The site on this ferritin, from a Bacteroidota bacterium, poses a mixed chemical problem. Its helices expose leucine, methionine and tyrosine side chains among several aspartates, a lysine and an arginine. A binder has to cover the greasy patches without cutting the neighbouring charges off from water and leaving them unpaired.

Target sequence: MLSQKIEEICNRQVEREGYSFILYLAMASWAETRGYPGIARWLYAQADEEKMHMLKFIAYINERGGRAVIPTFRKPPEEYESVQKLFTEVLKHEQFITGSIHEIVERCLEEKDYTTHNWVQWFVTEQIEEESSVMDILDKLNLVGEKNMYMFDRDIFGLRSEAEPEG

Starting minibinder: RNITLSDLEEFLREEFEGDPALAKKYLKELVDMARNYRKMPEPSERIYKALRRYFEFLFKDTGEEFLSRESFERFMDDLANYDDLENF

Modelled complex:
């Protein structure tokens, strides 16, 4: 059975992963309207992963005798200055999520909840790969420049399939 | 075996068969990227690995790869100096 403190921080993560899903959907929609179908596809796939992350927390809370509560989600931004700025925001958001996951790890150690500590390690590993993927994208964008987006957009989704293990 | 500039040209001609203008546009974007990479005084290990992985992704179906960082750097220098773009 989850302690109140662990249940609370896990429910906070339901909101944070759920917002990640909504954020990446909004980014994908923007990318489509800007004529970047490859980038949009990448972002839709990322949104699907964040939905899965939210569902994993919901299922875990309910399985462990807690109650997962689905909150209101804030509205994500509608506009981005550029693809480079968009992916800068993706990295910033993933780093925020990494910090959130690390706070859960800390709380588990304080509460001596070794079961949740073990369970959340999946997310610790996942965040290493999420941040690395986005850093690689930003490095390529900095070298390509915003005027030369055809190759980047064409190949971004295929690179995702090659680089990401089953998460 | 090492990826060469000839391998890249062959890839582009096959990938964009029937659309040589698009193949040329793609090549131009790769040349621009190589020139930007060469302007970096000391490319970081992360940037080197990201670009090496990208080019190896392009050749994933042929099994070609770079055998060393030196081979990759030589390929990027050759690509940055590509001067036959008009006739591609």
């Amino acid at each position: 059975m989850l302690s109140q403190k662990i249940e609370e921080i896990c429910n906070r993560q339901v909101e944070r992963e759920g917002y990640s899903f909504i954020l990446y959907l909004a980014m994908a929609s923007w990318a489509e309207t800007r004529g970047y179908p490859g980038i949009a596809r990448w972002l839709y796939a990322q949104a699907d992963e964040e939905k899965m992350h939210m569902l994993k927390f919901i299922a875990y809370i309910n399985e462990r005798g807690g109650r997962a509560v689905i909150p209101t989600f804030r509205k994500p931004p509608e506009e981005y200055e550029s693809v480079q700025k968009l992916f800068t925001e993706v990295l910033k958001h993933e780093q925020f999520i990494t910090g959130s996951i690390h706070e859960i790890v800390e709380r588990c150690l304080e509460e001596k909840d070794y079961t949740t500590h073990n369970w959340v390690q999946w997310f610790v590993t996942e965040q290493i790969e999420e941040e690395s993927s986005v850093m690689d994208i930003l490095d390529k964008l900095n070298l390509v420049g915003e005027k030369n987006m055809y190759m980047f957009d064409r190949d971004i989704f295929g690179l995702r399939s090659e680089a990401e293990p089953e998460g | 075996r090492n990826i060469t500039l000839s391998d890249l040209e062959e890839f582009l001609r096959e990938e964009f068969e029937g659309d040589p203008a698009l193949a040329k546009k793609y090549l131009k974007e790769l040349v621009d990227m190589a020139r930007n990479y060469r302007k970096m005084p000391e490319p970081s290990e992360r940037i080197y690995k990201a670009l090496r992985r990208y080019f190896e992704f392009l050749f994933k179906d042929t099994g070609e790869e770079f055998l060393s960082r030196e081979s990759f750097e030589r390929f990027m220098d050759d690509l940055a100096n590509y001067d036959d773009l008009e006739n591609f």

All structures here, and every gain or loss in binding, come from computation rather than experiment. The binder has 88 residues, so any higher residue number belongs to the target.

At the start, the binder's first helix meets target Y150 and R154, its second covers L143, Y150 and M151, and its third runs past D136, D139 and D155. Each variant is built from and compared with the reference, meaning the best design so far.

## Variant 1: L22F, R46Q

Predicted binding with L22F and R46Q worsens sharply. In the reference, binder L22 rests against target Y150, while R46 touches M135 and forms a salt bridge with D139. Glutamine lacks the charge for that bridge, and phenylalanine may crowd Y150. The variant has no reliable bound structure, so both explanations are inferences.

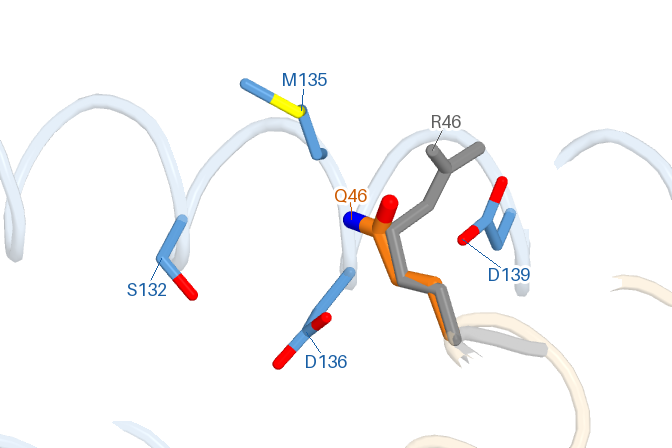
R46Q laid onto the reference pose, with the old side chain gray, the new one orange, and target S132, M135, D136 and D139 blue. In every panel, a dashed line is a polar contact in that particular model; the text follows the consensus of the predictions, so the two can differ.

## Variant 2: F16G, R46Y, I47F, Y54H

Applied together, F16G, R46Y, I47F and Y54H are predicted to be highly detrimental to binding. Glycine deletes the ring that lies against target Y150 and R154, and two aromatics replace the residues facing D139. Histidine may also fall short of the hydrogen bond from binder Y54 to D155. With the binder's placement uncertain, the blame cannot be divided.

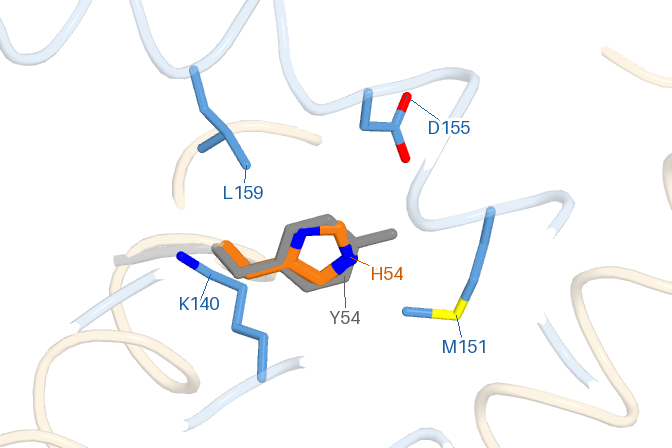
Y54H on the reference pose, near target K140, M151, D155 and L159.

## Variant 3: M33Y, N36D, Y54F, L58R

The variant with M33Y, N36D, Y54F and L58R is one to drop, as it is predicted to bind worse. No dependable complex emerges, but the old contacts suggest reasons. Binder M33 fits against target L143, V144 and M151, where tyrosine may be too rigid. Aspartate cannot donate N36's hydrogen bond to the L143 backbone, and phenylalanine has no hydroxyl for D155. Binder L58 only grazes D155.

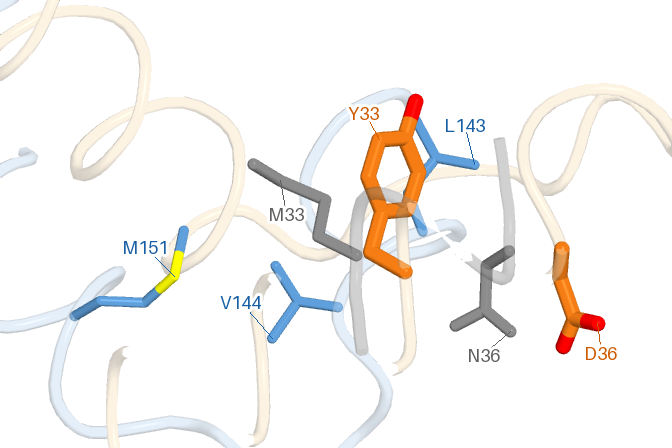
M33Y and N36D on the reference pose, near target L143, V144 and M151.

## Variant 4: K25L, Y54Q

Modelled binding strength with K25L and Y54Q is higher, and this variant becomes the reference. Leucine keeps the contact with target Y150, offering the ring a wholly nonpolar partner. Glutamine gives up the tyrosine's broad packing but hydrogen-bonds to both K140 and D155, plausibly because an amide can accept from one and donate to the other. Binder R53 also trades its D136 salt bridge for a hydrogen bond to the L159 backbone. Either substitution could supply the gain.

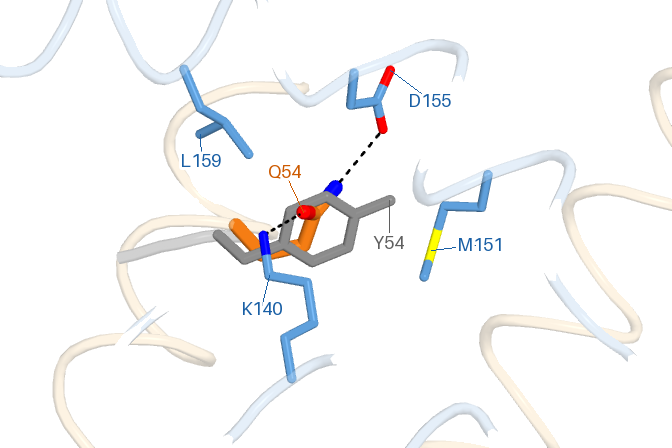
Y54Q with target K140, M151, D155 and L159.

## Variant 5: F16L, Y26H, F57V, L58Y

The binder is altered by F16L, Y26H, F57V and L58Y. Its predicted grip loosens greatly, leaving no trustworthy pose. Three interface aromatics shrink at once: F16 and Y26, which cover target Y150 and R154, and F57, which lies along the helix from D155 to E162. Lost packing is a likely cause, and Y26's hydrogen bond to D155 is also at risk.

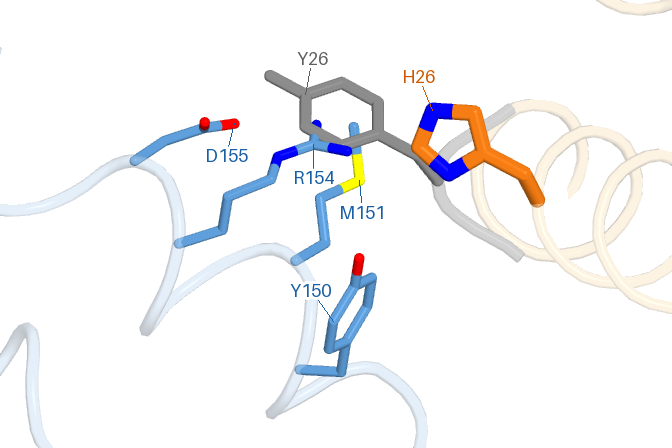
Y26H with target Y150, M151, R154 and D155.

## Variant 6: Y26H, A50N, F57H, K60S

Computed binding with Y26H, A50N, F57H and K60S falls steeply. Smaller, more polar histidines replace two well-packed rings, which probably weakens their fit around target D155. Binder A50 sits against D136, and K60 only brushes E162. The new contacts cannot be placed with confidence.

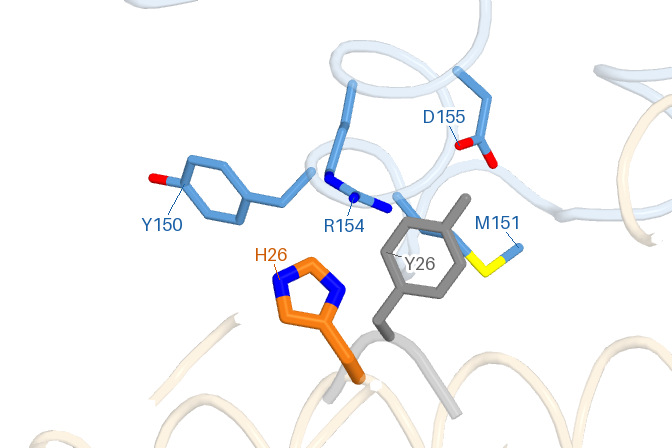
Y26H beside target Y150, M151, R154 and D155.

## Variant 7: A50V, F57Y

A50V and F57Y are together predicted to benefit binding, and both are carried forward. Alanine touches only target D136, whereas valine also reaches K140 and L159, apparently filling spare room. Y57 keeps only the G158 contact. Elsewhere, binder I47, L51 and Q54 gain packing, E15 and F16 lose some, and R53 loses its backbone hydrogen bond. Local substitutions can thus shift contacts across the interface.

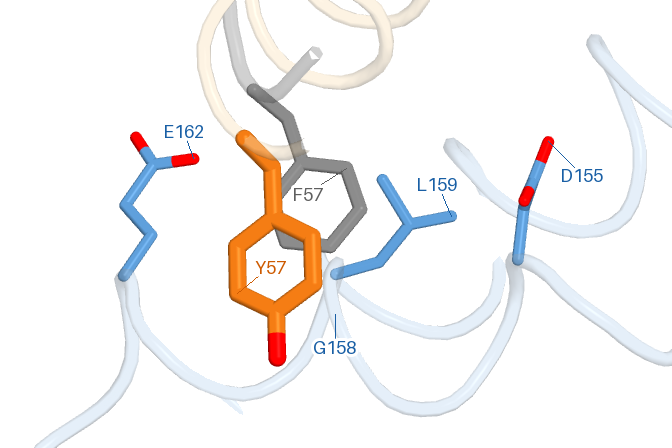
F57Y with target D155, G158, L159 and E162.

## Variant 8: E64K

The E64K variant is a keeper, predicted to bind better, and becomes the reference. Neither side chain at this loop position steadily touches the target, although binder E15 regains its packing against R154. A less negative binder may suit this acidic site, but the contacts give no direct explanation.

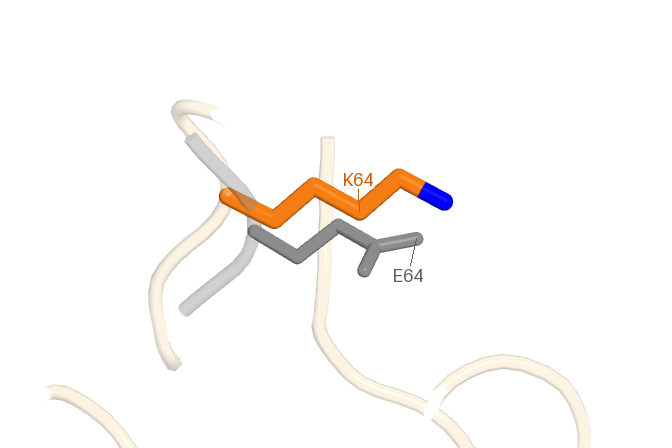
E64K, with no target residue close enough to draw.

## Variant 9: E15D, L25F

Predicted binding strength with E15D and L25F is lower than for the reference. Aspartate preserves the salt bridge to target R154 but, being one carbon shorter, no longer packs against it. Phenylalanine touches Y150 as leucine does. The cost could lie in the shorter reach or the bulkier ring.

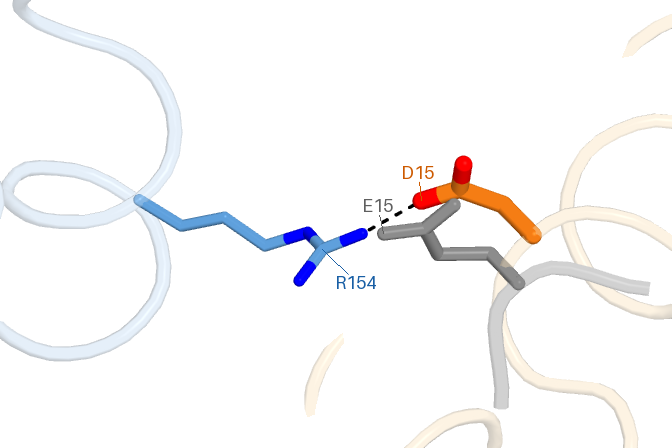
E15D with target R154.

## Variant 10: R46N, L51I

The binder receives R46N and L51I, and its modelled grip loosens. In the reference, R46 bridges to target D136 and D139, hydrogen-bonds to S132 and lies against M135. Short, neutral asparagine scarcely reaches the two aspartates. Isoleucine retains leucine's contacts with K140 and L143, so the lost arginine is the likelier cause.

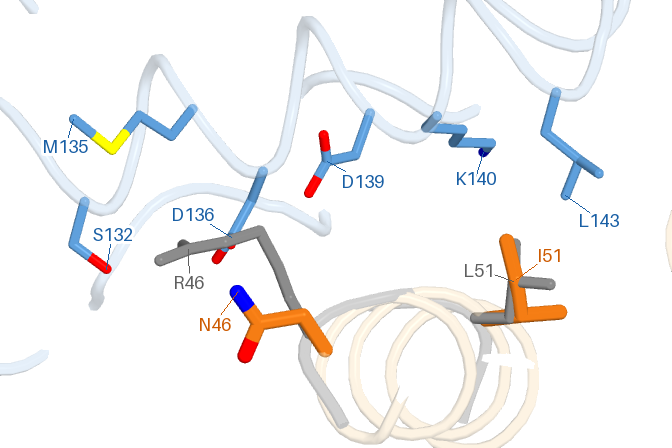
R46N and L51I with target S132, M135, D136, D139, K140 and L143.

## Variant 11: M33F, N36L, R46N, L58Y

Binding with M33F, N36L, R46N and L58Y is expected to worsen severely. The arginine is lost again, leucine cannot make N36's side-chain hydrogen bond to the target L143 backbone, and a stiff ring replaces the methionine beside L143 and M151. These costs may add up, though there is no credible pose to check.

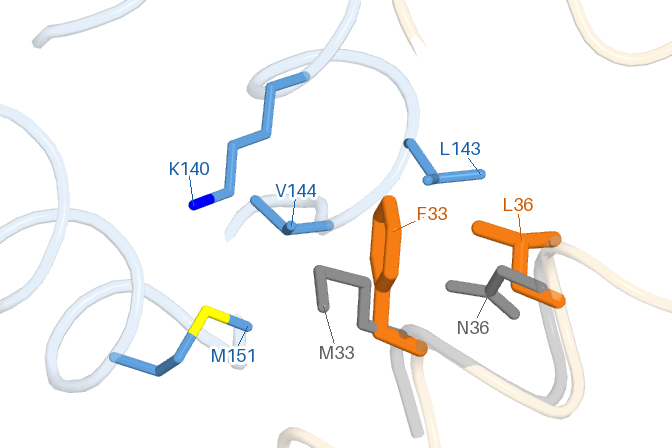
M33F and N36L on the reference pose, near target K140, L143, V144 and M151.

## Variant 12: R53M, Q54D

Applied to this binder, R53M and Q54D are predicted to harm binding. Methionine loses the salt bridge to target D136 and finds no steady partner. D54 gains a bridge to K140 and touches L159, but it brings a negative charge close to D155. Repulsion there may outweigh the new ion pair.

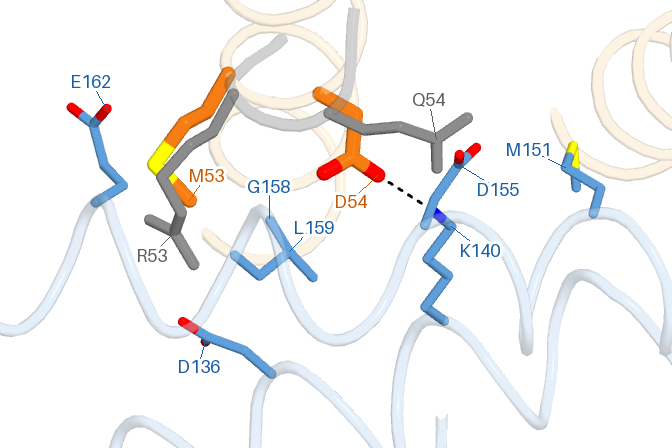
Q54D and R53M with target residues including D136, K140, D155 and L159.

## Variant 13: K28R, M40I, I47Q, K49R

The variant with K28R, M40I, I47Q and K49R is predicted to bind better and is kept as the reference. Both arginines find partners that the lysines lack, perhaps through their broader charged tips: R28 hydrogen-bonds to target N148, and R49 pairs with D136. Q47 gives up packing against D139, K140 and L143, while position 40 still only skims L143. The new polar contacts plausibly drive the gain, although no substitution is tested alone.

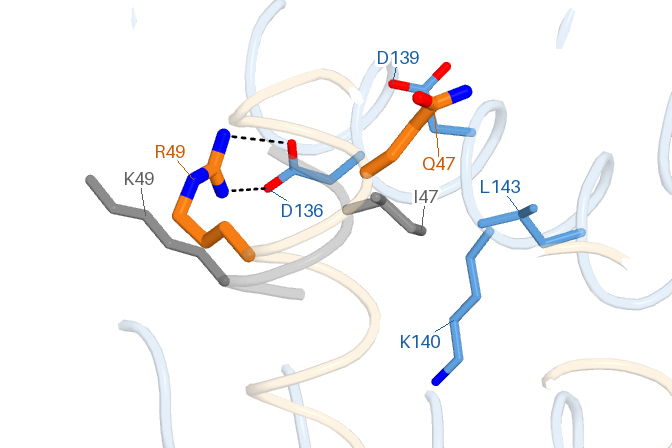
I47Q and K49R with target D136, D139, K140 and L143.

## Variant 14: E14K

Computed binding strength for E14K seems level with the reference, which stays unchanged. Position 14 has no lasting target contact before or after. This is the same charge reversal as E64K, so added positive charge does not appear to help everywhere.

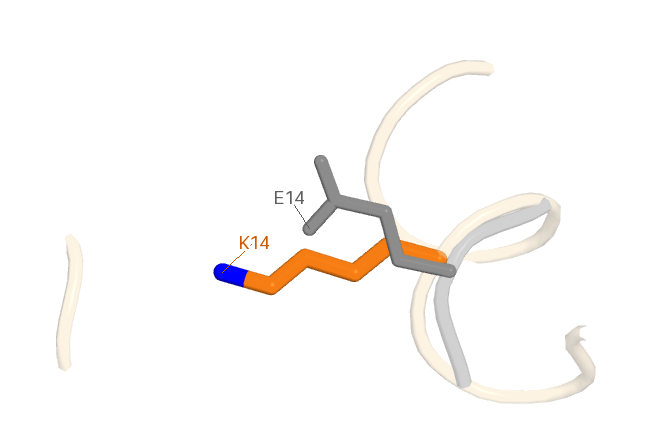
E14K, with no target residue near enough to show.

## Variant 15: R53N, D84G

The binder is altered by R53N and D84G. Its predicted grip stays about the same, and neither is adopted. N53 loses the bridge to target D136 and only grazes L159, while position 84 makes no steady contact. The bridge may be dispensable because binder R46 and R49 already engage D136.

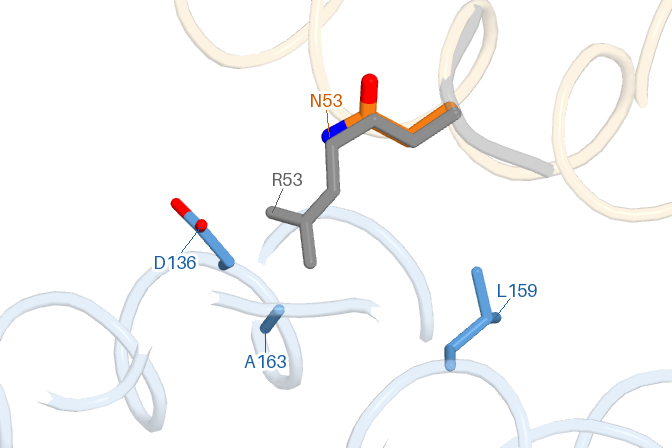
R53N with target D136, L159 and A163.

## Variant 16: R46M, Q54M

Predicted binding with R46M and Q54M worsens greatly, and no convincing complex forms. Methionine offers length, but it cannot replace R46's salt bridges to target D136 and D139 or Q54's hydrogen bonds to K140 and D155. Polar chemistry therefore seems to matter at one or both positions.

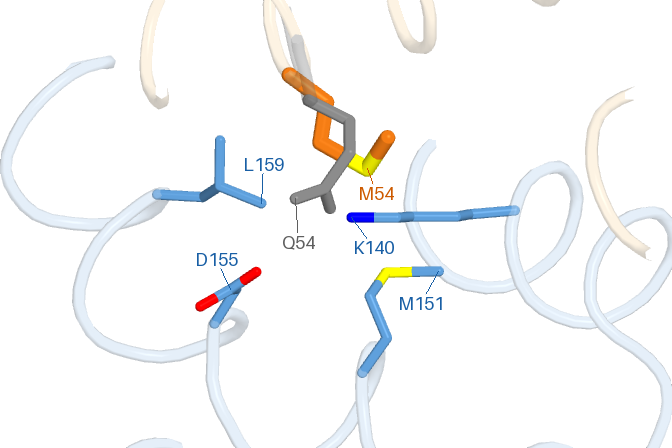
Q54M on the reference pose, near target K140, M151, D155 and L159.

## Variant 17: A23K, V31I

A23K and V31I are predicted to be neutral for binding, so the reference stands. Neither position makes steady contact with the target in either form. Binder N36 loses its packing against L143 at no evident cost.

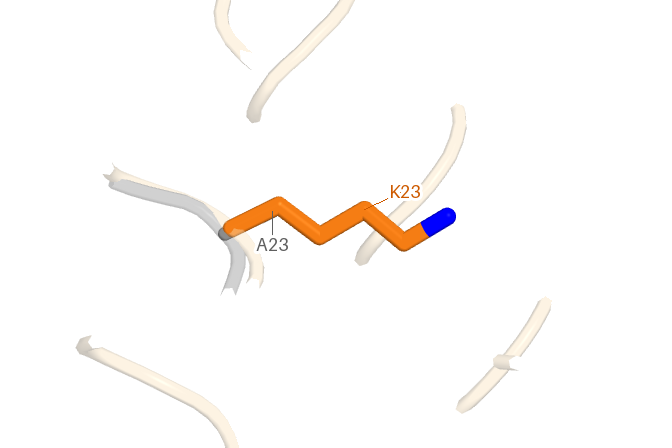
A23K, with no target residue close enough to draw.

## What the target wants

The best design overall is variant 13, which is predicted to bind far better than the start and has a confidently modelled interface. It carries K25L, K28R, M40I, I47Q, K49R, A50V, Y54Q, F57Y and E64K.

Final sequence: RNITLSDLEEFLREEFEGDPALAKLYLRELVDMARNYRKIPEPSERQYRVLRRQFEYLFKDTGKEFLSRESFERFMDDLANYDDLENF

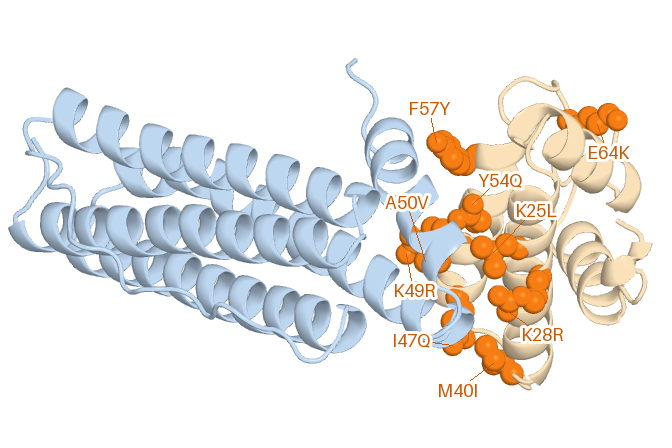
The final complex, with the target pale blue, the binder pale orange and side chains that differ from the start as orange spheres.

The predictions favor nonpolar cover for the target's greasy residues: binder F16, L22, L25 and Y26 around Y150, and L30, M33 and L51 over M151 and L143. They also favor a compact valine at 50 and a large ring at 57 along the helix bearing G158.

The target's charged and polar groups call for partners with enough reach. Arginines at binder positions 46 and 49 serve the D136 and D139 patch, glutamine at 54 links K140 and D155, and glutamate at 15 meets R154. Binder R28, E29, D32 and N36 add hydrogen bonds to N148 and the nearby backbone.

Because most substitutions come in groups, the warnings for single positions are tentative. The predictions argue against removing R46, shrinking the aromatics at 16, 26 and 57, placing an acid or methionine at 54, and combining a ring at 33 with the loss of N36.